The target is a hemerythrin domain-containing protein from Bacillaceae, or possibly one domain of it. The site is a mostly helical surface, with aromatic and aliphatic patches set among charged side chains.

Target sequence: MRDSLKYFWEKDGNQHFRDEEEILLPVYAKYQSSEQPEIAEMLLEHVTIRSYVQQIITSDENSVSLMNRLGQLLDSHIRKEERIIFPMIEDELPEKELQKLKPYLHVDEIPPQK

The starting design is an 85-residue minibinder with three helices: MSAAERRADRFRRRLLRRARRVPSVMGRIALVYGGWMGYMRGLLQIEAAGVDDEDAEEALEAVEEETEDHIEDIEERWRRRRRRR

Modelled complex:
């Protein structure tokens, strides 16, 4: 159970949050302030999500309540990004800039090793 | 690696392949990040429910179907944005 959750978080989830924090948002900040309320909320959610994941992975206790809270937080976080944050970023970043970032954002299936 | 981990890796590869159809970079980001977070949310539901191994395969299929529906919504949303640009 916890090994599967840890696997997915470490393989994809944490990396995607770092890509947002370390690549996407810093480049966005060249064009528009990143101090907007929605971005601040998104970043706080990253901290909370990481905290909940860490607690679930390291605890031997029953974490059903925490798993449900994390699930609800992930659902609202996904919707905030797809409906608010990502549209905001696309409206301000030239597609040419986004194309330069794409190899670093882990959104392409290139090169899967055989 | 467990059967569940192998199944998730197959889904992730399918997700990335599907993202290639989306013409904008931000749309690909939305699809890939939304897809994996939706999948992770589904795994949390399975773990919280205490599903045993015999029922896990069916539960994982349901999670994949829910994630596919979510991905279709993302694709349509970004396709509509492109038409308006």
């Amino acid at each position: 159970m916890r090994d599967s959750l840890k696997y997915f978080w470490e393989k994809d989830g944490n990396q995607h949050f770092r890509d947002e924090e370390e690549i996407l948002l810093p480049v966005y900040a060249k064009y528009q302030s990143s101090e907007q309320p929605e971005i601040a909320e998104m970043l706080l959610e990253h901290v909370t999500i990481r905290s909940y994941v860490q607690q679930i992975i390291t605890s031997d206790e029953n974490s059903v309540s925490l798993m449900n809270r994390l699930g609800q937080l992930l659902d609202s976080h996904i919707r905030k990004e797809e409906r608010i944050i990502f549209p905001m970023i696309e409206d301000e970043l030239p597609e040419k800039e986004l194309q330069k970032l794409k190899p670093y954002l882990h959104v392409d299936e290139i090169p899967p090793q055989k | 690696m467990s059967a569940a981990e192998r199944r998730a890796d197959r889904f992730r590869r399918r997700l990335l392949r599907r993202a290639r159809r989306v013409p904008s970079v931000m749309g690909r980001i939305a699809l890939v990040y939304g897809g994996w977070m939706g999948y992770m949310r589904g795994l949390l539901q399975i773990e919280a429910a205490g599903v045993d191994d015999e029922d896990a395969e069916e539960a994982l299929e349901a999670v994949e179907e829910e994630t596919e529906d979510h991905i279709e919504d993302i694709e349509e949303r970004w396709r509509r944005r492109r038409r308006r640009r």

Every structure and outcome here is computed, and nothing has been measured. Each step mutates the binder and is compared with the running best, initially the starting design.

What do R28W+V32T do on helix 2? Predicted binding is about unchanged. The binder's R28 pairs with target D108 but sits near the positive K102. Tryptophan gives up both attraction and repulsion to lie against target K102 and V107, which may be an even trade. Threonine keeps valine's contact with V107.

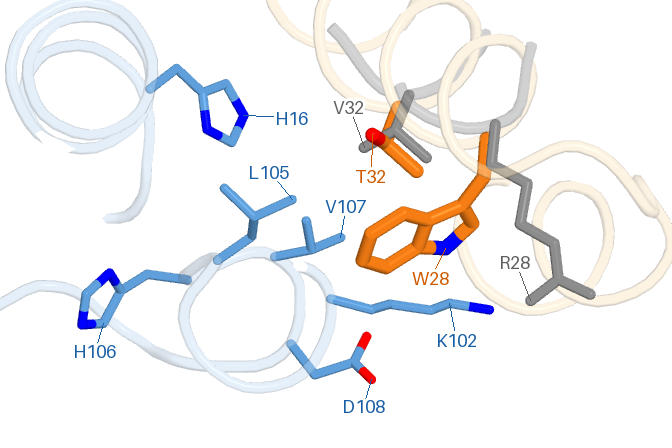
R28W+V32T near target K102, V107 and D108, with old side chains gray, new ones orange and target residues blue. Throughout, dashed lines are the polar contacts of just the one model drawn; the text follows the consensus of the predictions, so the two can differ.

How about M26Y+L44I, both on helix 2? The modelled interaction gets much weaker. Methionine nestles among target L24, F86, I89 and L98. Tyrosine hydrogen-bonds to the I89 backbone but loses L24 and F86, suggesting that a rigid ring fits poorly here. Isoleucine keeps leucine's partners, though it could share the blame.

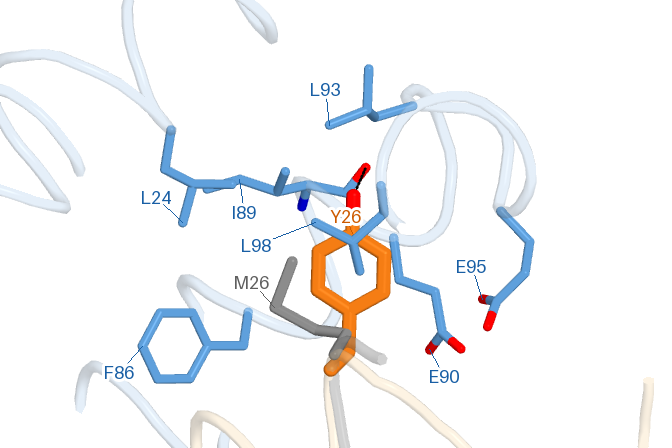
M26Y with target L24, F86, I89 and L98.

What happens with R41P+R77Y? The prediction hardly moves. Proline, usually awkward in a helix, still meets target G71 and D75 and adds L74. On helix 3, tyrosine removes a positive charge beside target R83 and rests on P87 instead.

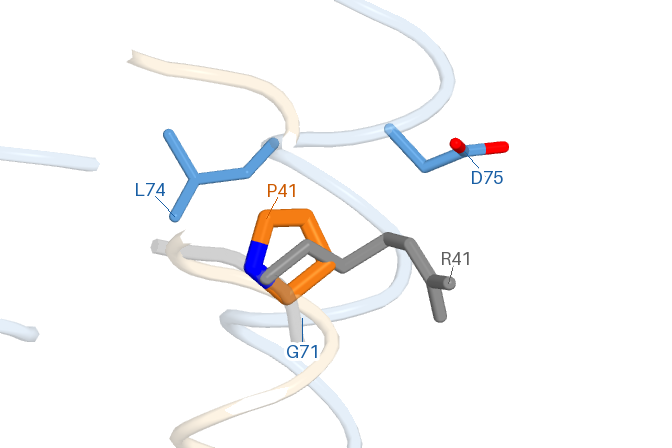
R41P with target G71, L74 and D75.

And L44G+A48I, a turn apart on helix 2? This design is predicted to bind worse. Leucine covers target L5, M67 and L70, whereas glycine only grazes M67. Isoleucine extends alanine's M67 contact to target V64 and N68, but apparently cannot make up for the missing leucine.

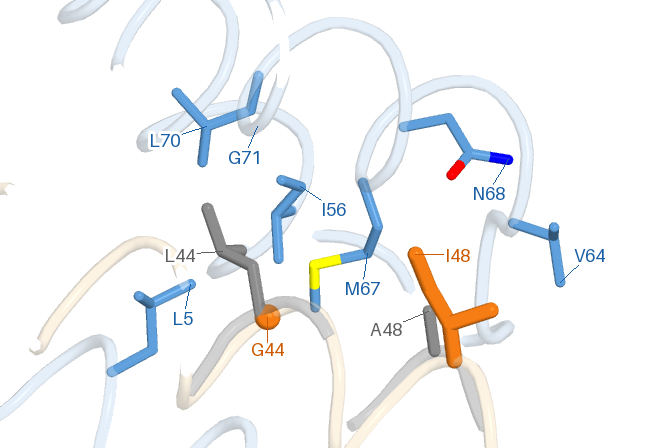
L44G+A48I with target L5, V64, M67, N68 and L70.

Where does L43P+E47D land? It comes out behind in the prediction. Proline loses leucine's contact with target F8 and may strain helix 2. The shorter aspartate keeps target M1 but no longer reaches M67. Either change could be responsible.

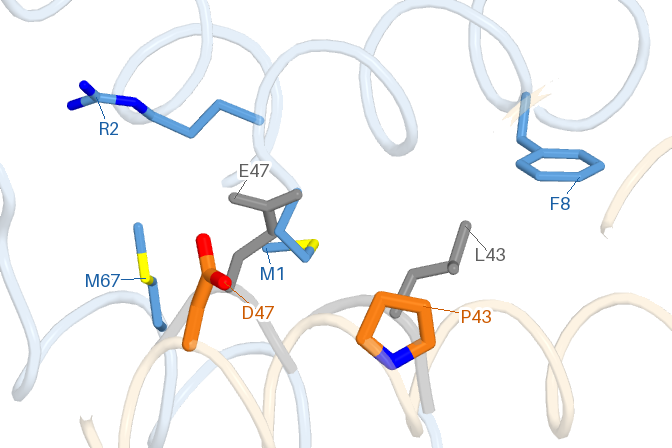
L43P+E47D with target M1, F8 and M67.

What about replacing two arginines with R28L+R41Y? Predicted binding stays about level. Leucine leaves target D108 and K102 for V107, while tyrosine keeps target G71 and loses D75. Neither arginine looks essential.

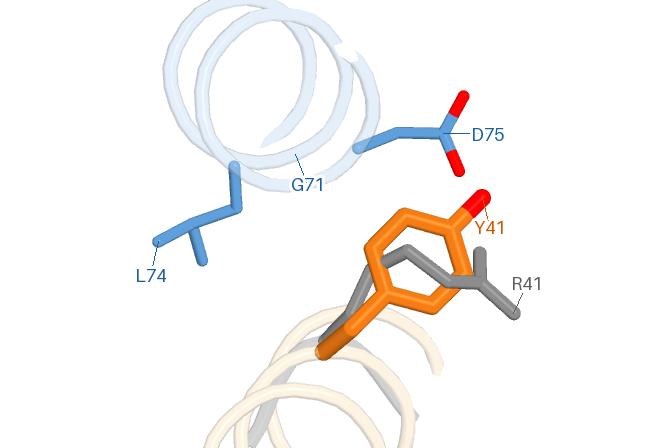
R41Y with target G71, L74 and D75.

How does R12L+A48G fare? It is expected to be a far weaker binder, and no reliable pose emerges. Leucine cannot form the salt bridge from helix 1 to target D12, and glycine removes the methyl group that touches target M67. Without a trustworthy structure, the cause stays open.

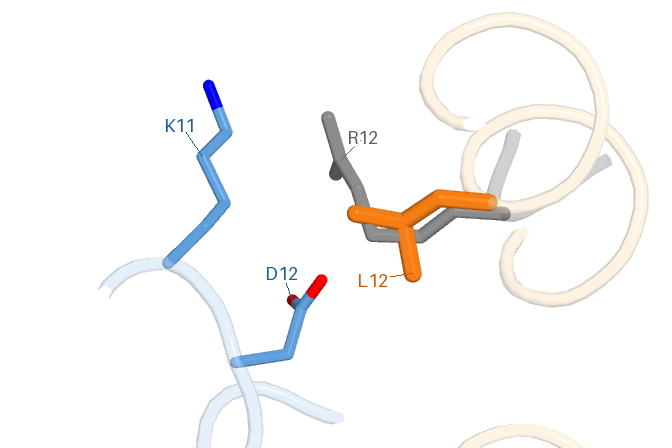
R12L laid onto the earlier design's pose, beside target K11 and D12.

What comes of I29V+E47L? The modelled interaction is about as strong as before. Valine keeps isoleucine's partners, target F86 and L105, and adds V107. Leucine adds target R2 and L5 to glutamate's M1 and M67. Meanwhile, the binder's V25 loses its backbone hydrogen bond to target E95.

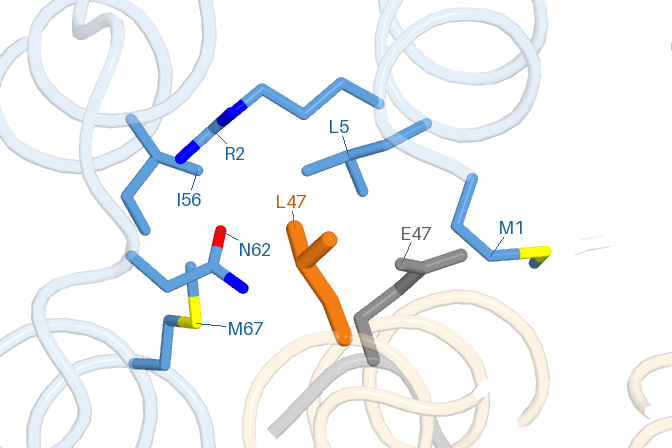
E47L with target M1, R2, L5 and M67.

Does S24H+E47A make a difference? Very little, in the prediction. In the loop before helix 2, histidine leans on target E90 in place of serine's hydrogen bond, and the binder's M26 backbone bonds to E90 instead. Alanine still touches target M1 and M67, so position 47 seems not to need a charge.

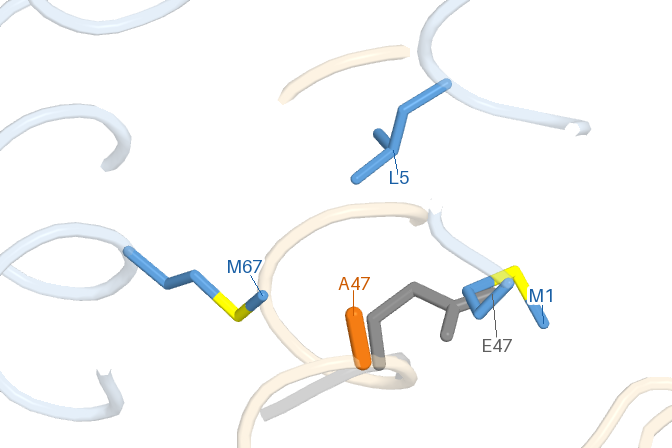
E47A with target M1, L5 and M67.

What is the effect of R17K+H70R? Predicted binding is essentially unchanged. On helix 1, lysine only brushes target E109, as arginine does. On helix 3, arginine swaps histidine's hydrogen bond to target E82 for a salt bridge with D75 and contact with I78. The binder's R77 picks up E82, perhaps compensating.

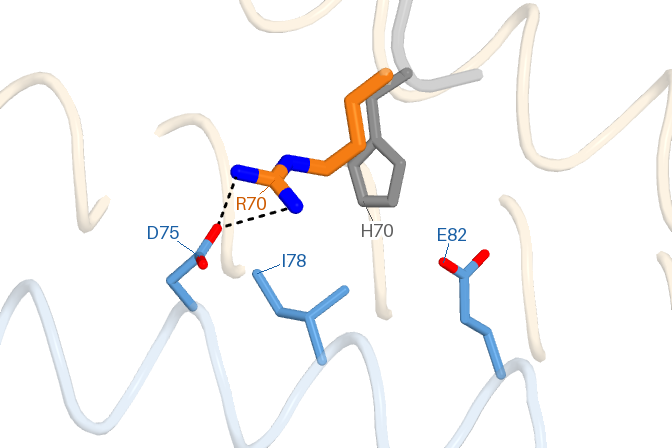
H70R with target D75, I78 and E82.

What of V32L+Y33L, in the middle of helix 2? The pair comes out about even in the prediction. Position 32 still touches target V107. At 33, leucine retains target H16 and F86 but gives up E20 and V107, so this design can manage without the ring.

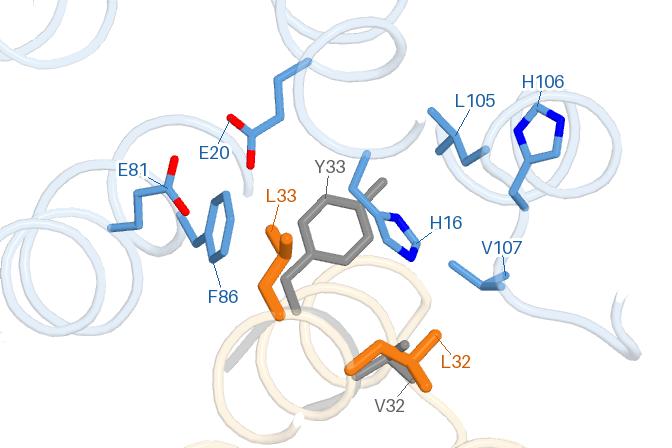
V32L+Y33L with target H16, E20, F86 and V107.

How does the interface respond to A4R+S24H? Predicted strength stays much the same. Arginine on helix 1 scarcely reaches target S4, much like alanine. Histidine again rests on target E90, with the binder's M26 backbone supplying the hydrogen bond.

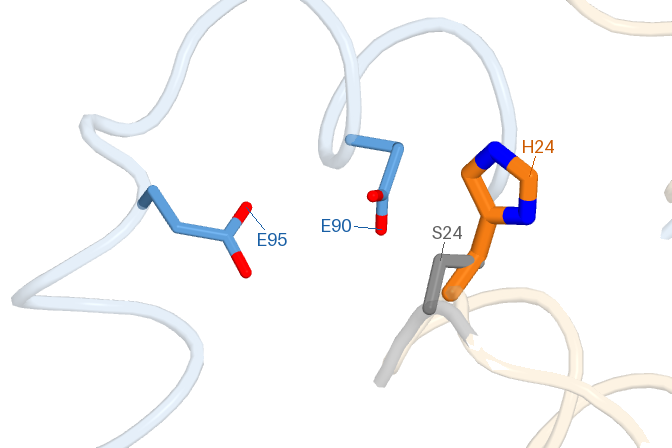
S24H with target E90 and E95.

And E5Q+L16Y on helix 1? The design is predicted to bind about equally well. Glutamine keeps glutamate's contact with target Y7. Tyrosine keeps leucine's hold on target V107 and E109, adds D108, and hydrogen-bonds to D12 and H16. The contacts do not explain why this brings no gain.

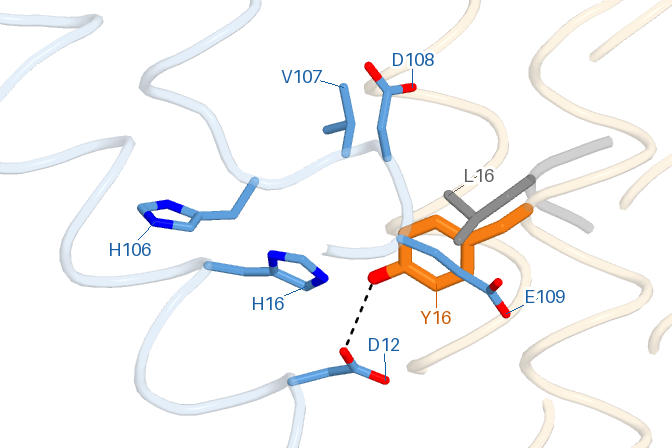
L16Y with target D12, H16, V107 and E109.

What happens with R12E+A48R? Predicted binding is improved, and this becomes the running best. Reversing the charge at 12 switches the salt bridge from target D12 to K11, which the binder's D9 now pairs with too, although D12 remains uncomfortably close. Arginine at 48 keeps target M67 and hydrogen-bonds to N68, its long chain suiting a greasy spot with a polar edge. Both could contribute, and neither is tested alone.

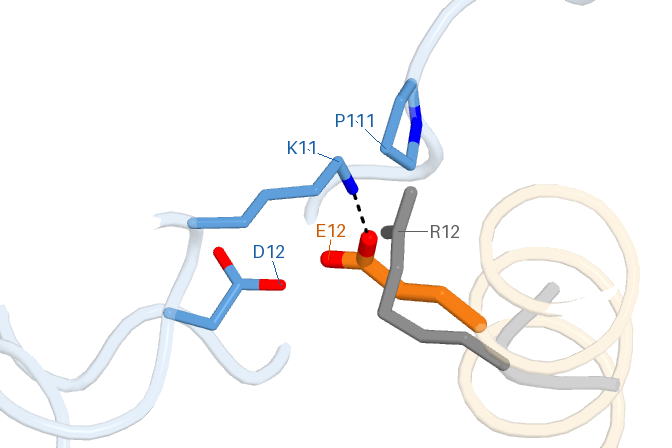
R12E with target K11 and D12.

What do W36A+M40F do on helix 2? The modelled interaction gets stronger, so these mutations are also carried forward. Tryptophan spans target F8, W9, D12, G13 and H16, while alanine touches only F8. Phenylalanine keeps methionine's partners, target L5, F8, W9 and V53, and adds L74. Moving the bulk along by a turn may fill this hydrophobic patch better, but the two effects cannot be separated.

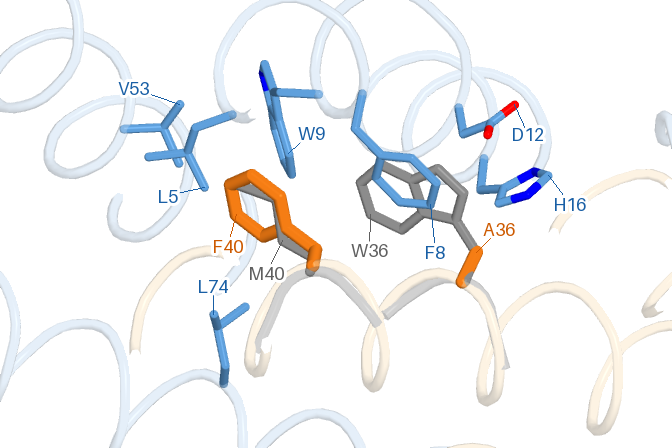
W36A+M40F with target L5, F8, W9, V53 and L74.

Where does A4Q+Y33R leave the design? Predicted binding is reduced. Glutamine gains contact with target M1 and a hydrogen bond to S4. Arginine forms salt bridges with target E20 and E81, but loses tyrosine's V107 contact and its hydrogen bonds to D19 and the L105 backbone. A charge may be costly in this partly hydrophobic spot.

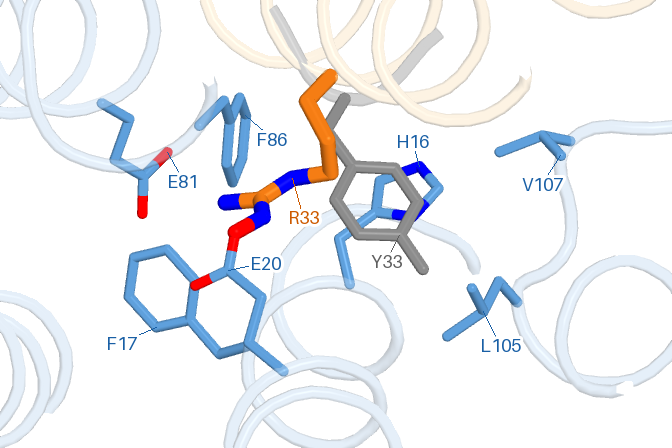
Y33R with target H16, E20, E81, F86 and V107.

How about R48K+L60V? The predicted interaction barely changes. Lysine reproduces arginine's contacts with target V64 and M67 and its hydrogen bond to N68, so either long, basic side chain seems to serve. On helix 3, valine, like leucine, hardly touches target M1.

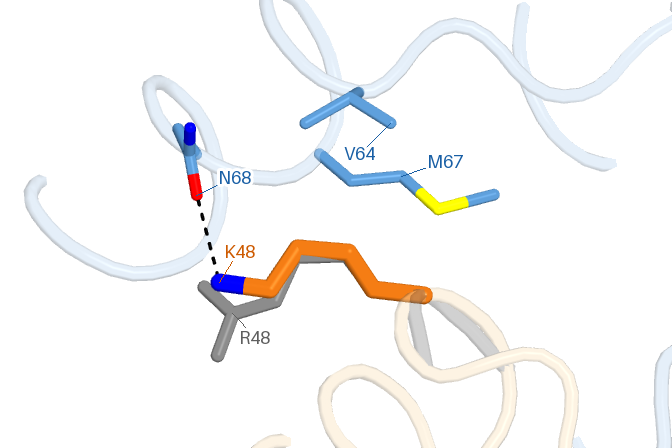
R48K with target V64, M67 and N68.

What follows from E5A+Y33T? This design is expected to be a weaker binder. Alanine keeps target Y7 but loses S4. Threonine touches only target F86, giving up all of tyrosine's partners. Given the earlier leucine and arginine results, position 33 may need a sizeable, uncharged side chain, though each variant comes with a second mutation.

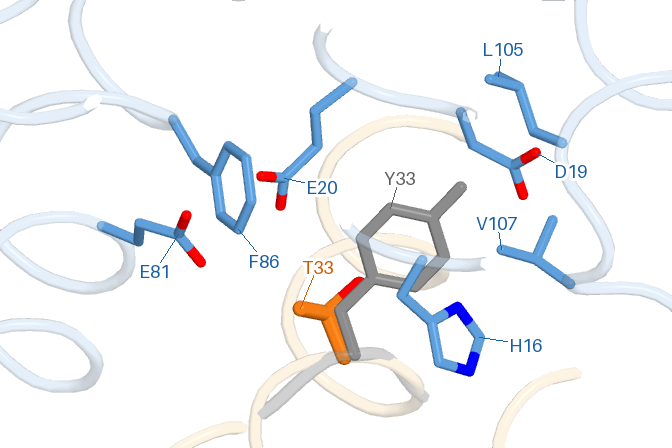
Y33T with target H16, D19, E20, F86 and V107.

The best design overall carries R12E+W36A+M40F+A48R. It is predicted to bind far better than the start, with a confidently modelled interface.

Final sequence: MSAAERRADRFERRLLRRARRVPSVMGRIALVYGGAMGYFRGLLQIERAGVDDEDAEEALEAVEEETEDHIEDIEERWRRRRRRR

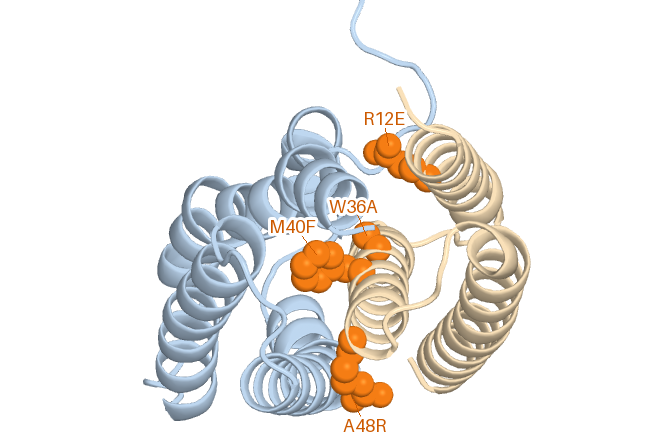
The final complex, with the target pale blue, the binder pale orange and the side chains that differ from the start as orange spheres.

So what does this target want? The predictions favor a hydrophobic face along the binder's helix 2, though paired mutations make each position's role an inference. A flexible methionine at 26 fits beside target L24 and F86. A large, uncharged residue at 33 lies against target H16. Alanine at 36 goes with phenylalanine at 40, which meets target L5, F8, W9 and L74, and leucines at 43 and 44 cover target F8, M67 and L70.

Around that core, the predictions favor glutamate at 12 facing target K11, together with arginine or lysine at 48 reaching target N68. Binder positions 24, 28, 32 and 41 look tolerant, and 47 accepts alanine or leucine. The changes to avoid are those found in designs predicted to bind worse, chiefly tyrosine at 26, arginine or threonine at 33, proline at 43, glycine at 44, and leucine at 12 paired with glycine at 48.